Mutating a minibinder against ribonuclease VapC

The target was ribonuclease VapC from Alphaproteobacteria, a member of a family of toxins in bacterial toxin-antitoxin systems. The site was a largely helical surface, rich in hydrophobic side chains and bordered by loops and charged residues. All structures and binding outcomes described here were predicted computationally, not measured.

The target sequence was: MILLDTNVVSEPIRRHPDNRVLDWLDAQAIESLYLSTISLAELLLGAEILPVGRRRAALVAALEQQIADLFGDRIIPFDIAAAEAYAKVVVRARTQGHTISIADGQIAGVAAANKLRIASRDELPFRAAGLVVINPWKHEA

The starting binder, 77 residues long, was: MITLSELYKIMNEAFEDYGDSSESIDEHFKYLKEFLEVALKEGKITELEYKFFLFLISMKYLYVIQVEERERRRRRR

Folding the sequences together gives this model.
């Protein structure tokens, strides 16, 4: 069971995605992949910055529905348990001399509270938080 | 069977920025959705793969529209 950081989810839509990330995603069981509400917010923000209008509203609604259909209960909220874990993982990272962003700390809190491994390009903040980290950019087929 | 690498190539070809108009972008998006529907009906992808690929082409479409809008604003100046 693997929590996807936003950078992993976004890689396939980039102009020149890293084939190692595509191969890694292809190798996973889709039902083993999880999304945090922090990453959901980042994805929806990208859509909401389009010019206001009916086209934007329809596309945002469609994307929300597609994410819900795809992930379902595998969308993990930043809830009370995640907030408690957040405080602990941020202190752990700081004790090791690592500054962790608010967003990364929240994602780490979700992963820790739910005993999820994390897939991310940004290994150091999550490892300093005490998580098991998978970096798809280092995937070897 | 359709992989993410194959989907990426199809998306990139469909949404390549060779001066595409917004109508052309919308037509390519419609084509990709229809491609996925046919692939599902023909058993070339699973229902979960269909949902995942549909999500990806929708995100790519939104990204392409964002780039087009930024270029449109720059040309107005």
């Amino acid at each position: 069971m693997i929590l996807l950081d936003t950078n992993v989810v976004s890689e396939p839509i980039r102009r020149h995605p890293d084939n190692r990330v595509l191969d890694w995603l292809d190798a996973q069981a889709i039902e083993s992949l999880y999304l945090s509400t922090i990453s959901l917010a980042e994805l929806l923000l990208g859509a909401e910055i389009l010019p206001v209008g009916r086209r934007r509203a329809a596309l945002v609604a469609a994307l929300e529905q597609q994410i819900a259909d795809l992930f379902g209960d595998r969308i993990i909220p930043f809830d009370i348990a995640a907030a408690e874990a957040y405080a602990k993982v941020v202190v752990r990272a700081r004790t090791q001399g690592h500054t962790i962003s608010i967003a990364d700390g929240q994602i780490a809190g979700v992963a820790a509270a739910n005993k999820l491994r994390i897939a991310s390009r940004d290994e150091l903040p999550f490892r300093a938080a005490g998580l098991v980290v998978i970096n798809p950019w280092k995937h070897e087929a | 069977m359709i992989t993410l690498s194959e989907l990426y190539k199809i998306m990139n070809e469909a949404f390549e920025d060779y001066g595409d108009s917004s109508e052309s972008i919308d037509e390519h998006f419609k084509y990709l959705k229809e491609f996925l529907e046919v692939a599902l009906k023909e058993g070339k992808i699973t229902e979960l793969e269909y949902k995942f690929f549909l999500f990806l082409i929708s995100m790519k479409y939104l990204y392409v529209i964002q780039v087009e809008e930024r270029e449109r604003r720059r040309r107005r100046r």

The binder's third helix supplied most of the interface, running from target Ile30 and Leu70 past Ile13 to Leu50. Its first helix lay against target Leu22, Asp26 and the loop around Arg15, while its second formed a salt bridge to target Arg55. Each variant was made from, and compared with, the best design so far, called the incumbent. Mutations always refer to the binder.

L4I+Y63Q was predicted to boost binding. Binder Ile4 kept leucine's contacts with target Leu25 and Asp26 and also reached Pro12 and Leu22. Binder Tyr63 had lacked a steady partner, whereas Gln63 lay against target Ile13 and hydrogen-bonded to its backbone. Either gain could have mattered, and both mutations were carried forward.

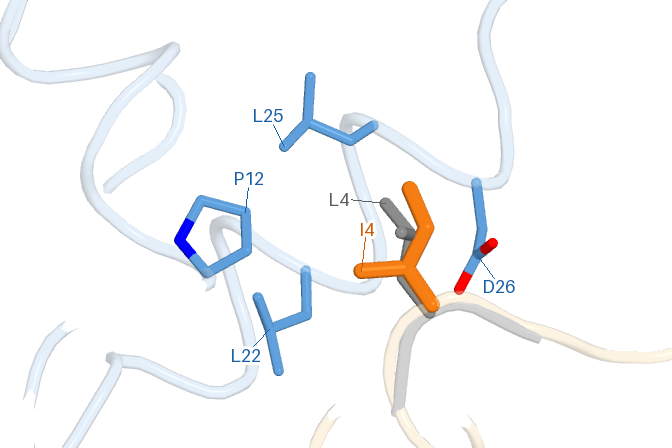
L4I is shown with target Pro12, Leu22, Leu25 and Asp26, with the old side chain gray, the new one orange and target residues blue. Each close-up shows one of several predicted models, with close polar atoms joined by dashes; some don't hold up in repeat predictions, and the text doesn't count them.

I4W+Q63D ranked worse. Tryptophan lost target Pro12 and Leu22 and the backbone hydrogen bond to Asp26, suggesting that a larger side chain fitted this patch less well. Aspartate, shorter than glutamine and without its amide donor, no longer held target Ile13, although binder Met11 and Leu56 now touched that residue.

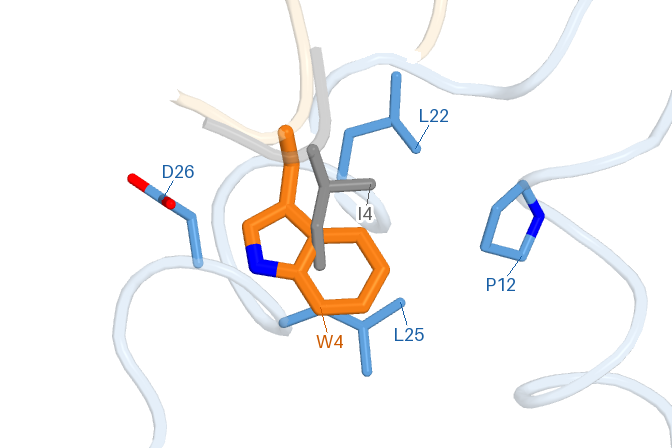
I4W is shown with target Pro12, Leu22, Leu25 and Asp26.

L54P+L62W was a far poorer predicted binder. Binder Leu54 had rested on target Gln66, and binder Leu62 on target Gly46, Ala47, Leu50 and Leu59. The variant could not be placed reliably, so any explanation is conjecture: proline may have disrupted the main binding helix, or tryptophan may have crowded a closely fitting surface.

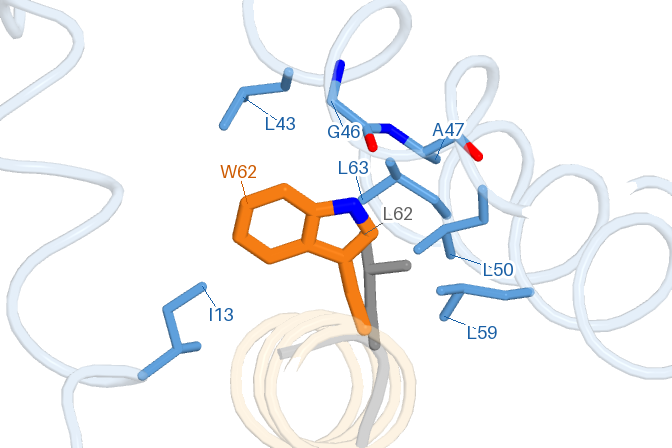
L62W is shown with target residues including Gly46, Ala47, Leu50 and Leu59.

With I4A+F55R, predicted binding was much weaker, and no trustworthy arrangement of the complex emerged. Binder Phe55 had sat among target Val9, Leu43, Ile67 and Leu70, where burying arginine's charge would probably be costly. Alanine also removed most of the side chain that binder position 4 had used for packing.

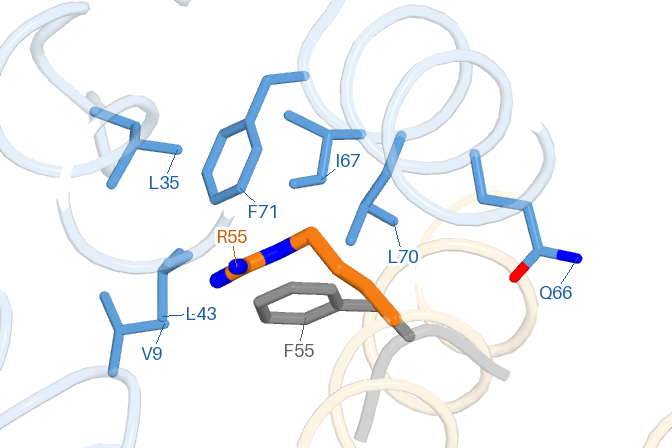
F55R is shown with target residues including Val9, Leu43, Ile67 and Leu70.

I4Q+R70Y was predicted to diminish binding. Glutamine hydrogen-bonded to target Asp26 but gave up Pro12, Leu22 and Leu25, and binder Tyr8 lost its hold on target Arg15 and Pro17. Binder position 70 made no steady contact before or after, so lost hydrophobic packing at position 4 seemed the likelier cause.

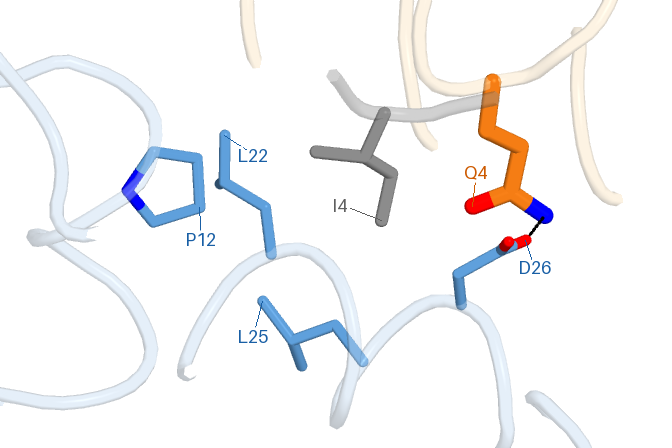
I4Q is shown with target Pro12, Leu22, Leu25 and Asp26.

L48M+F55Y was expected to be a weaker binder. Methionine preserved contact with target Ile30 and Glu31, and tyrosine kept phenylalanine's partners while adding target Leu63. However, binder Met59 lost its packing against target Leu43, as did binder Gln63 against target Ile13. The added hydroxyl may have been awkward in these nonpolar surroundings.

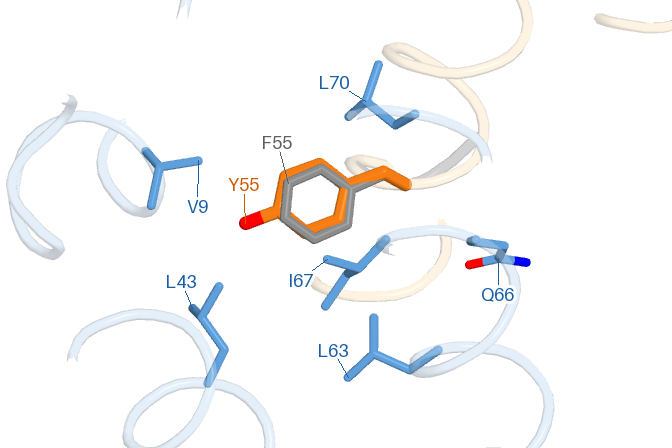
F55Y is shown with target residues including Val9, Leu43, Leu63, Ile67 and Leu70.

F52L+E69V ranked about the same and was not kept. Leucine touched target Ile30 and Leu70 as phenylalanine had, and valine replaced glutamate against target Pro51. Neither the ring nor the charge appeared essential.

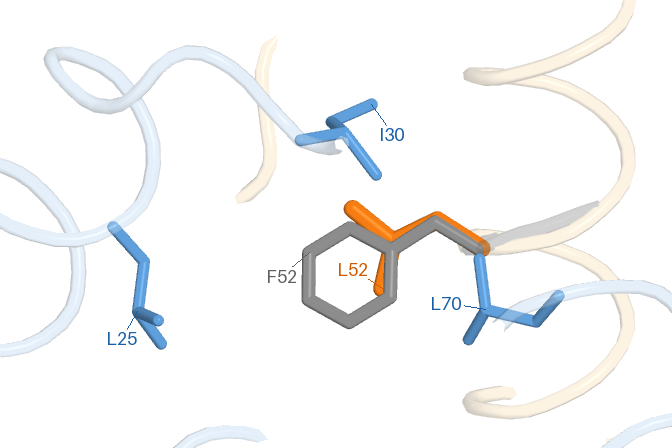
F52L is shown with target Leu25, Ile30 and Leu70.

F55W+K60W was a poorer predicted binder. Binder Trp55 reached target Phe71 but lost Leu43. Binder Lys60 had packed against target Ile13 and hydrogen-bonded to its backbone, whereas Trp60 only grazed it. Binder Ile4 and Gln63 also lost some packing, perhaps because the bulky rings shifted the interface.

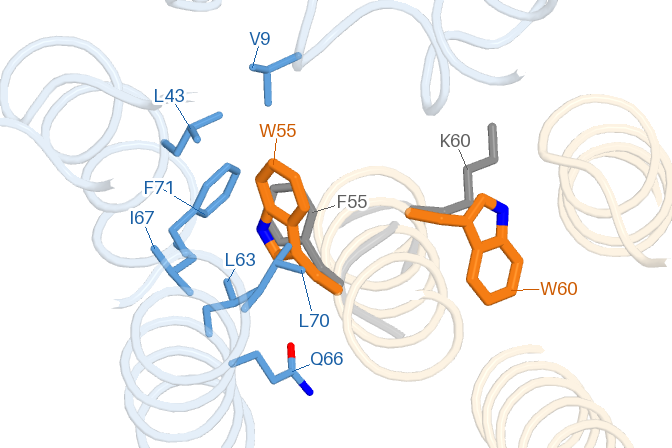
F55W+K60W is shown with target residues including Val9, Leu43, Ile67, Leu70 and Phe71.

L48A+M59L left predicted binding essentially unchanged, and the incumbent stood. Alanine lost target Glu31 but still touched Ile30, while leucine reproduced methionine's contacts with target Ile13 and Leu43. Both mutations seemed to preserve the hydrophobic packing that mattered.

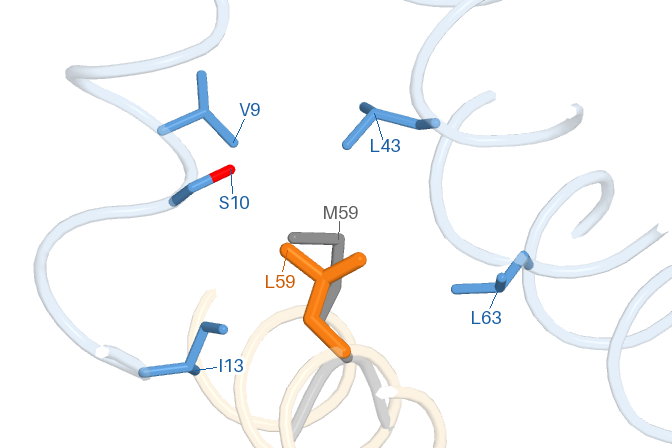
M59L is shown with target Val9, Ser10, Ile13, Leu43 and Leu63.

S22W+E69Y ranked about level with the incumbent and was set aside. Tryptophan lay against target Arg55, which serine had scarcely reached, and tyrosine maintained the contact with target Pro51. Extra aromatic surface at this end brought no evident benefit.

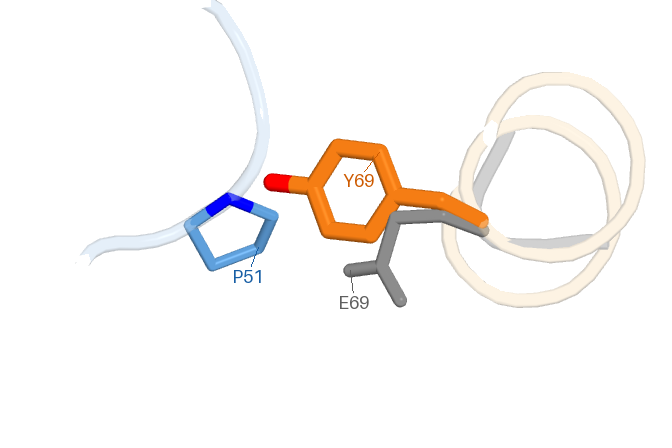
E69Y is shown with target Pro51.

M59V+R70I was expected to be a much weaker binder. Valine kept target Ile13 but fell short of Leu43, and binder Gln63 lost its hydrogen bond to the target Ile13 backbone. Binder position 70 still had no steady partner. Since leucine had been tolerated at position 59, valine's shorter, beta-branched shape was the more plausible culprit.

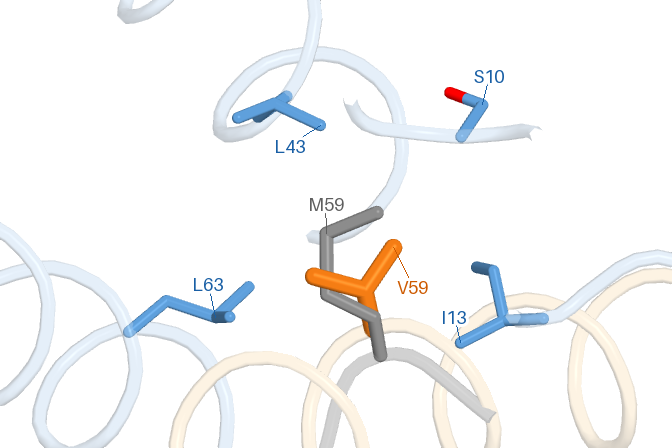
M59V is shown with target Ser10, Ile13, Leu43 and Leu63.

For L54H+L56E, predicted binding was weaker. Histidine retained contact with target Gln66 and added a hydrogen bond to it. Binder Leu56 had packed against target Pro12, but glutamate merely brushed Val9, Pro12 and Ile13, a patch probably ill suited to a charge. Binder Ile4 also lost target Pro12 and Leu22, and binder Tyr8 lost its bond to target Arg15.

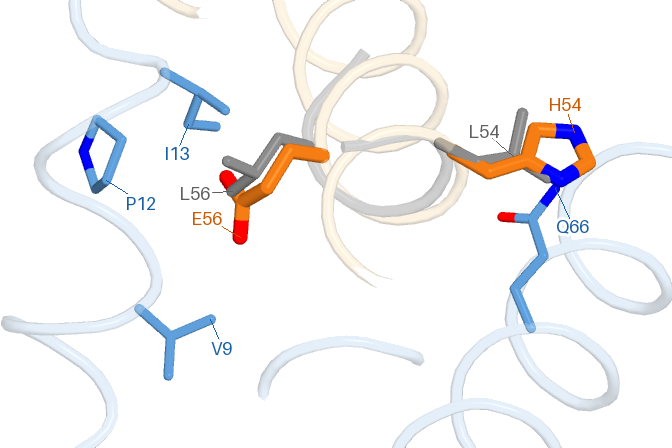
L54H+L56E is shown with target Val9, Pro12, Ile13 and Gln66.

S5N+K51L was a comparable predicted binder and was not adopted. Serine had only skimmed the target, whereas asparagine touched target Leu22 and hydrogen-bonded to Asp23 and Asp26. Leucine kept lysine's contacts with target Asp69 and Leu70. The new hydrogen bonds may simply have replaced bonds to water.

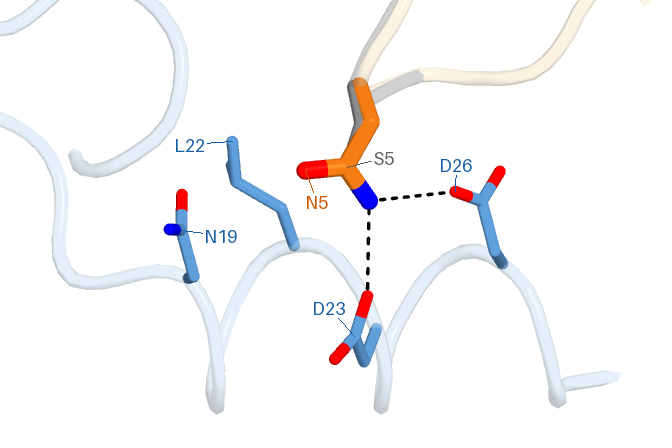
S5N is shown with target Asn19, Leu22, Asp23 and Asp26.

L48Q+F52Y+F55M+L56S ranked worse. Binder Gln48 and Tyr52 retained their predecessors' partners, but Met55 lost target Val9 and Leu43, and binder Ser56 lost target Pro12. The first helix shed the same contacts as in the L56E variant. That recurrence suggested a need for a hydrophobic residue at binder position 56, although neither variant isolated it.

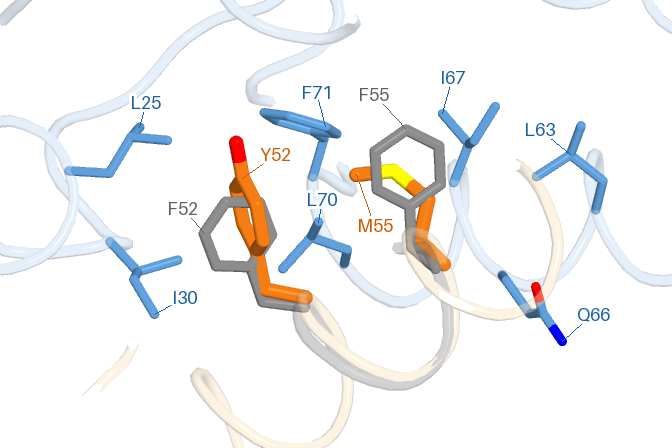
F52Y+F55M is shown with target residues including Ile30, Ile67 and Leu70.

S58T+I65V was a better predicted binder and became the incumbent. Threonine preserved serine's hydrogen bond to target Gln66 and, with its extra methyl group, added packing against target Leu63 and Gln66. Valine kept isoleucine's contacts with target Leu50 and Arg55, though binder Leu62 lost target Leu59. Threonine offered the clearer explanation, but the mutations were not tested separately.

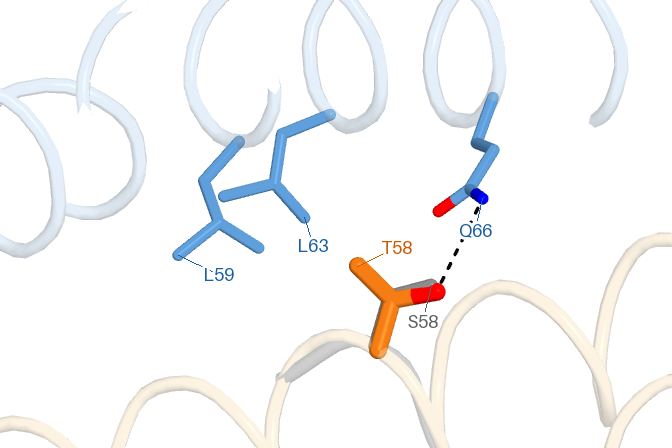
S58T is shown with target Leu59, Leu63 and Gln66.

I2V+Y8N+F52L+F55L was predicted to boost binding, and all four mutations were kept. Binder Tyr8 had hydrogen-bonded to the backbone of target Arg15. Its replacement, Asn8, bonded to the backbones of target Pro12 and Arg14, while binder Asn12 took over target Arg15, and binder Met11 and Leu56 gained target Ile13. Binder Val2 made no steady contact, and Leu52 kept target Ile30 and Leu70. Binder Leu55 retained only target Ile67, so its own contacts did not explain the gain. Smaller side chains may have let the binder settle closer to the target loop, but no single mutation could be credited.

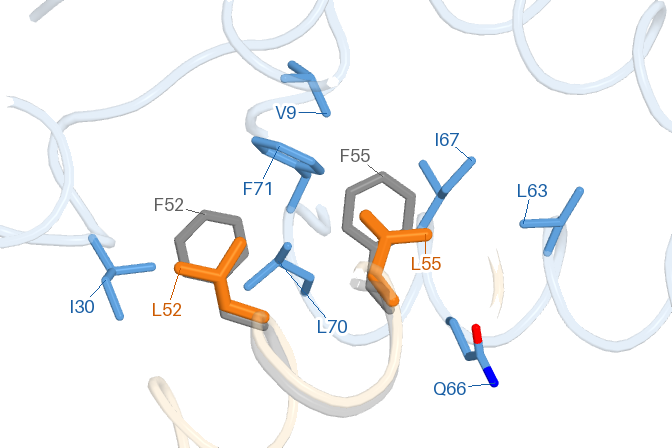
F52L+F55L is shown with target residues including Val9, Ile30, Leu63, Ile67 and Leu70.

The best design overall thus carried I2V+L4I+Y8N+F52L+F55L+S58T+Y63Q+I65V. It ranked far better than the starting binder, and its interface was predicted with confidence.

Its sequence was: MVTISELNKIMNEAFEDYGDSSESIDEHFKYLKEFLEVALKEGKITELEYKLFLLLITMKYLQVVQVEERERRRRRR

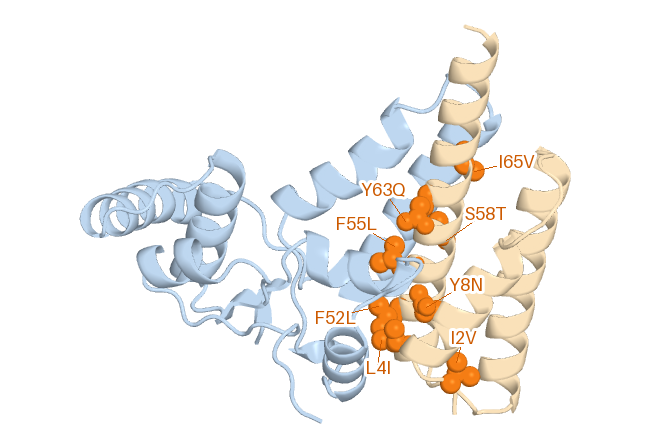
The final complex is shown with the target pale blue, the binder pale orange and side chains that differ from the start as orange spheres.

Against this target, the predictions favored medium-sized hydrophobic side chains along an unbroken helix. On the binder, these were Leu52 and Leu55 facing target Ile30, Ile67 and Leu70, Leu56 and a methionine or leucine at 59 facing the patch around target Ile13, and Leu62 facing target Gly46 and Leu50. Binder Ile4 extended this packing to target Pro12, Leu22 and Leu25. The favored polar residues had specific partners: binder Asn8, Asn12 and Lys60 bonded to the target backbone from Pro12 to Arg15, binder Gln63 lay against target Ile13, and binder Thr58 both packed against and bonded to target Gln66. Binder positions 5, 22, 48, 51 and 69 appeared more permissive.

With the caution that every mutation was tested in company, the predictions disfavored charged or polar residues at binder positions 4, 55 and 56, tryptophan at 4, 55, 60 and 62, alanine at 4, valine at 59, aspartate at 63, and proline within the binding helix. Extra contacts at the edge of the site did not by themselves improve predicted binding.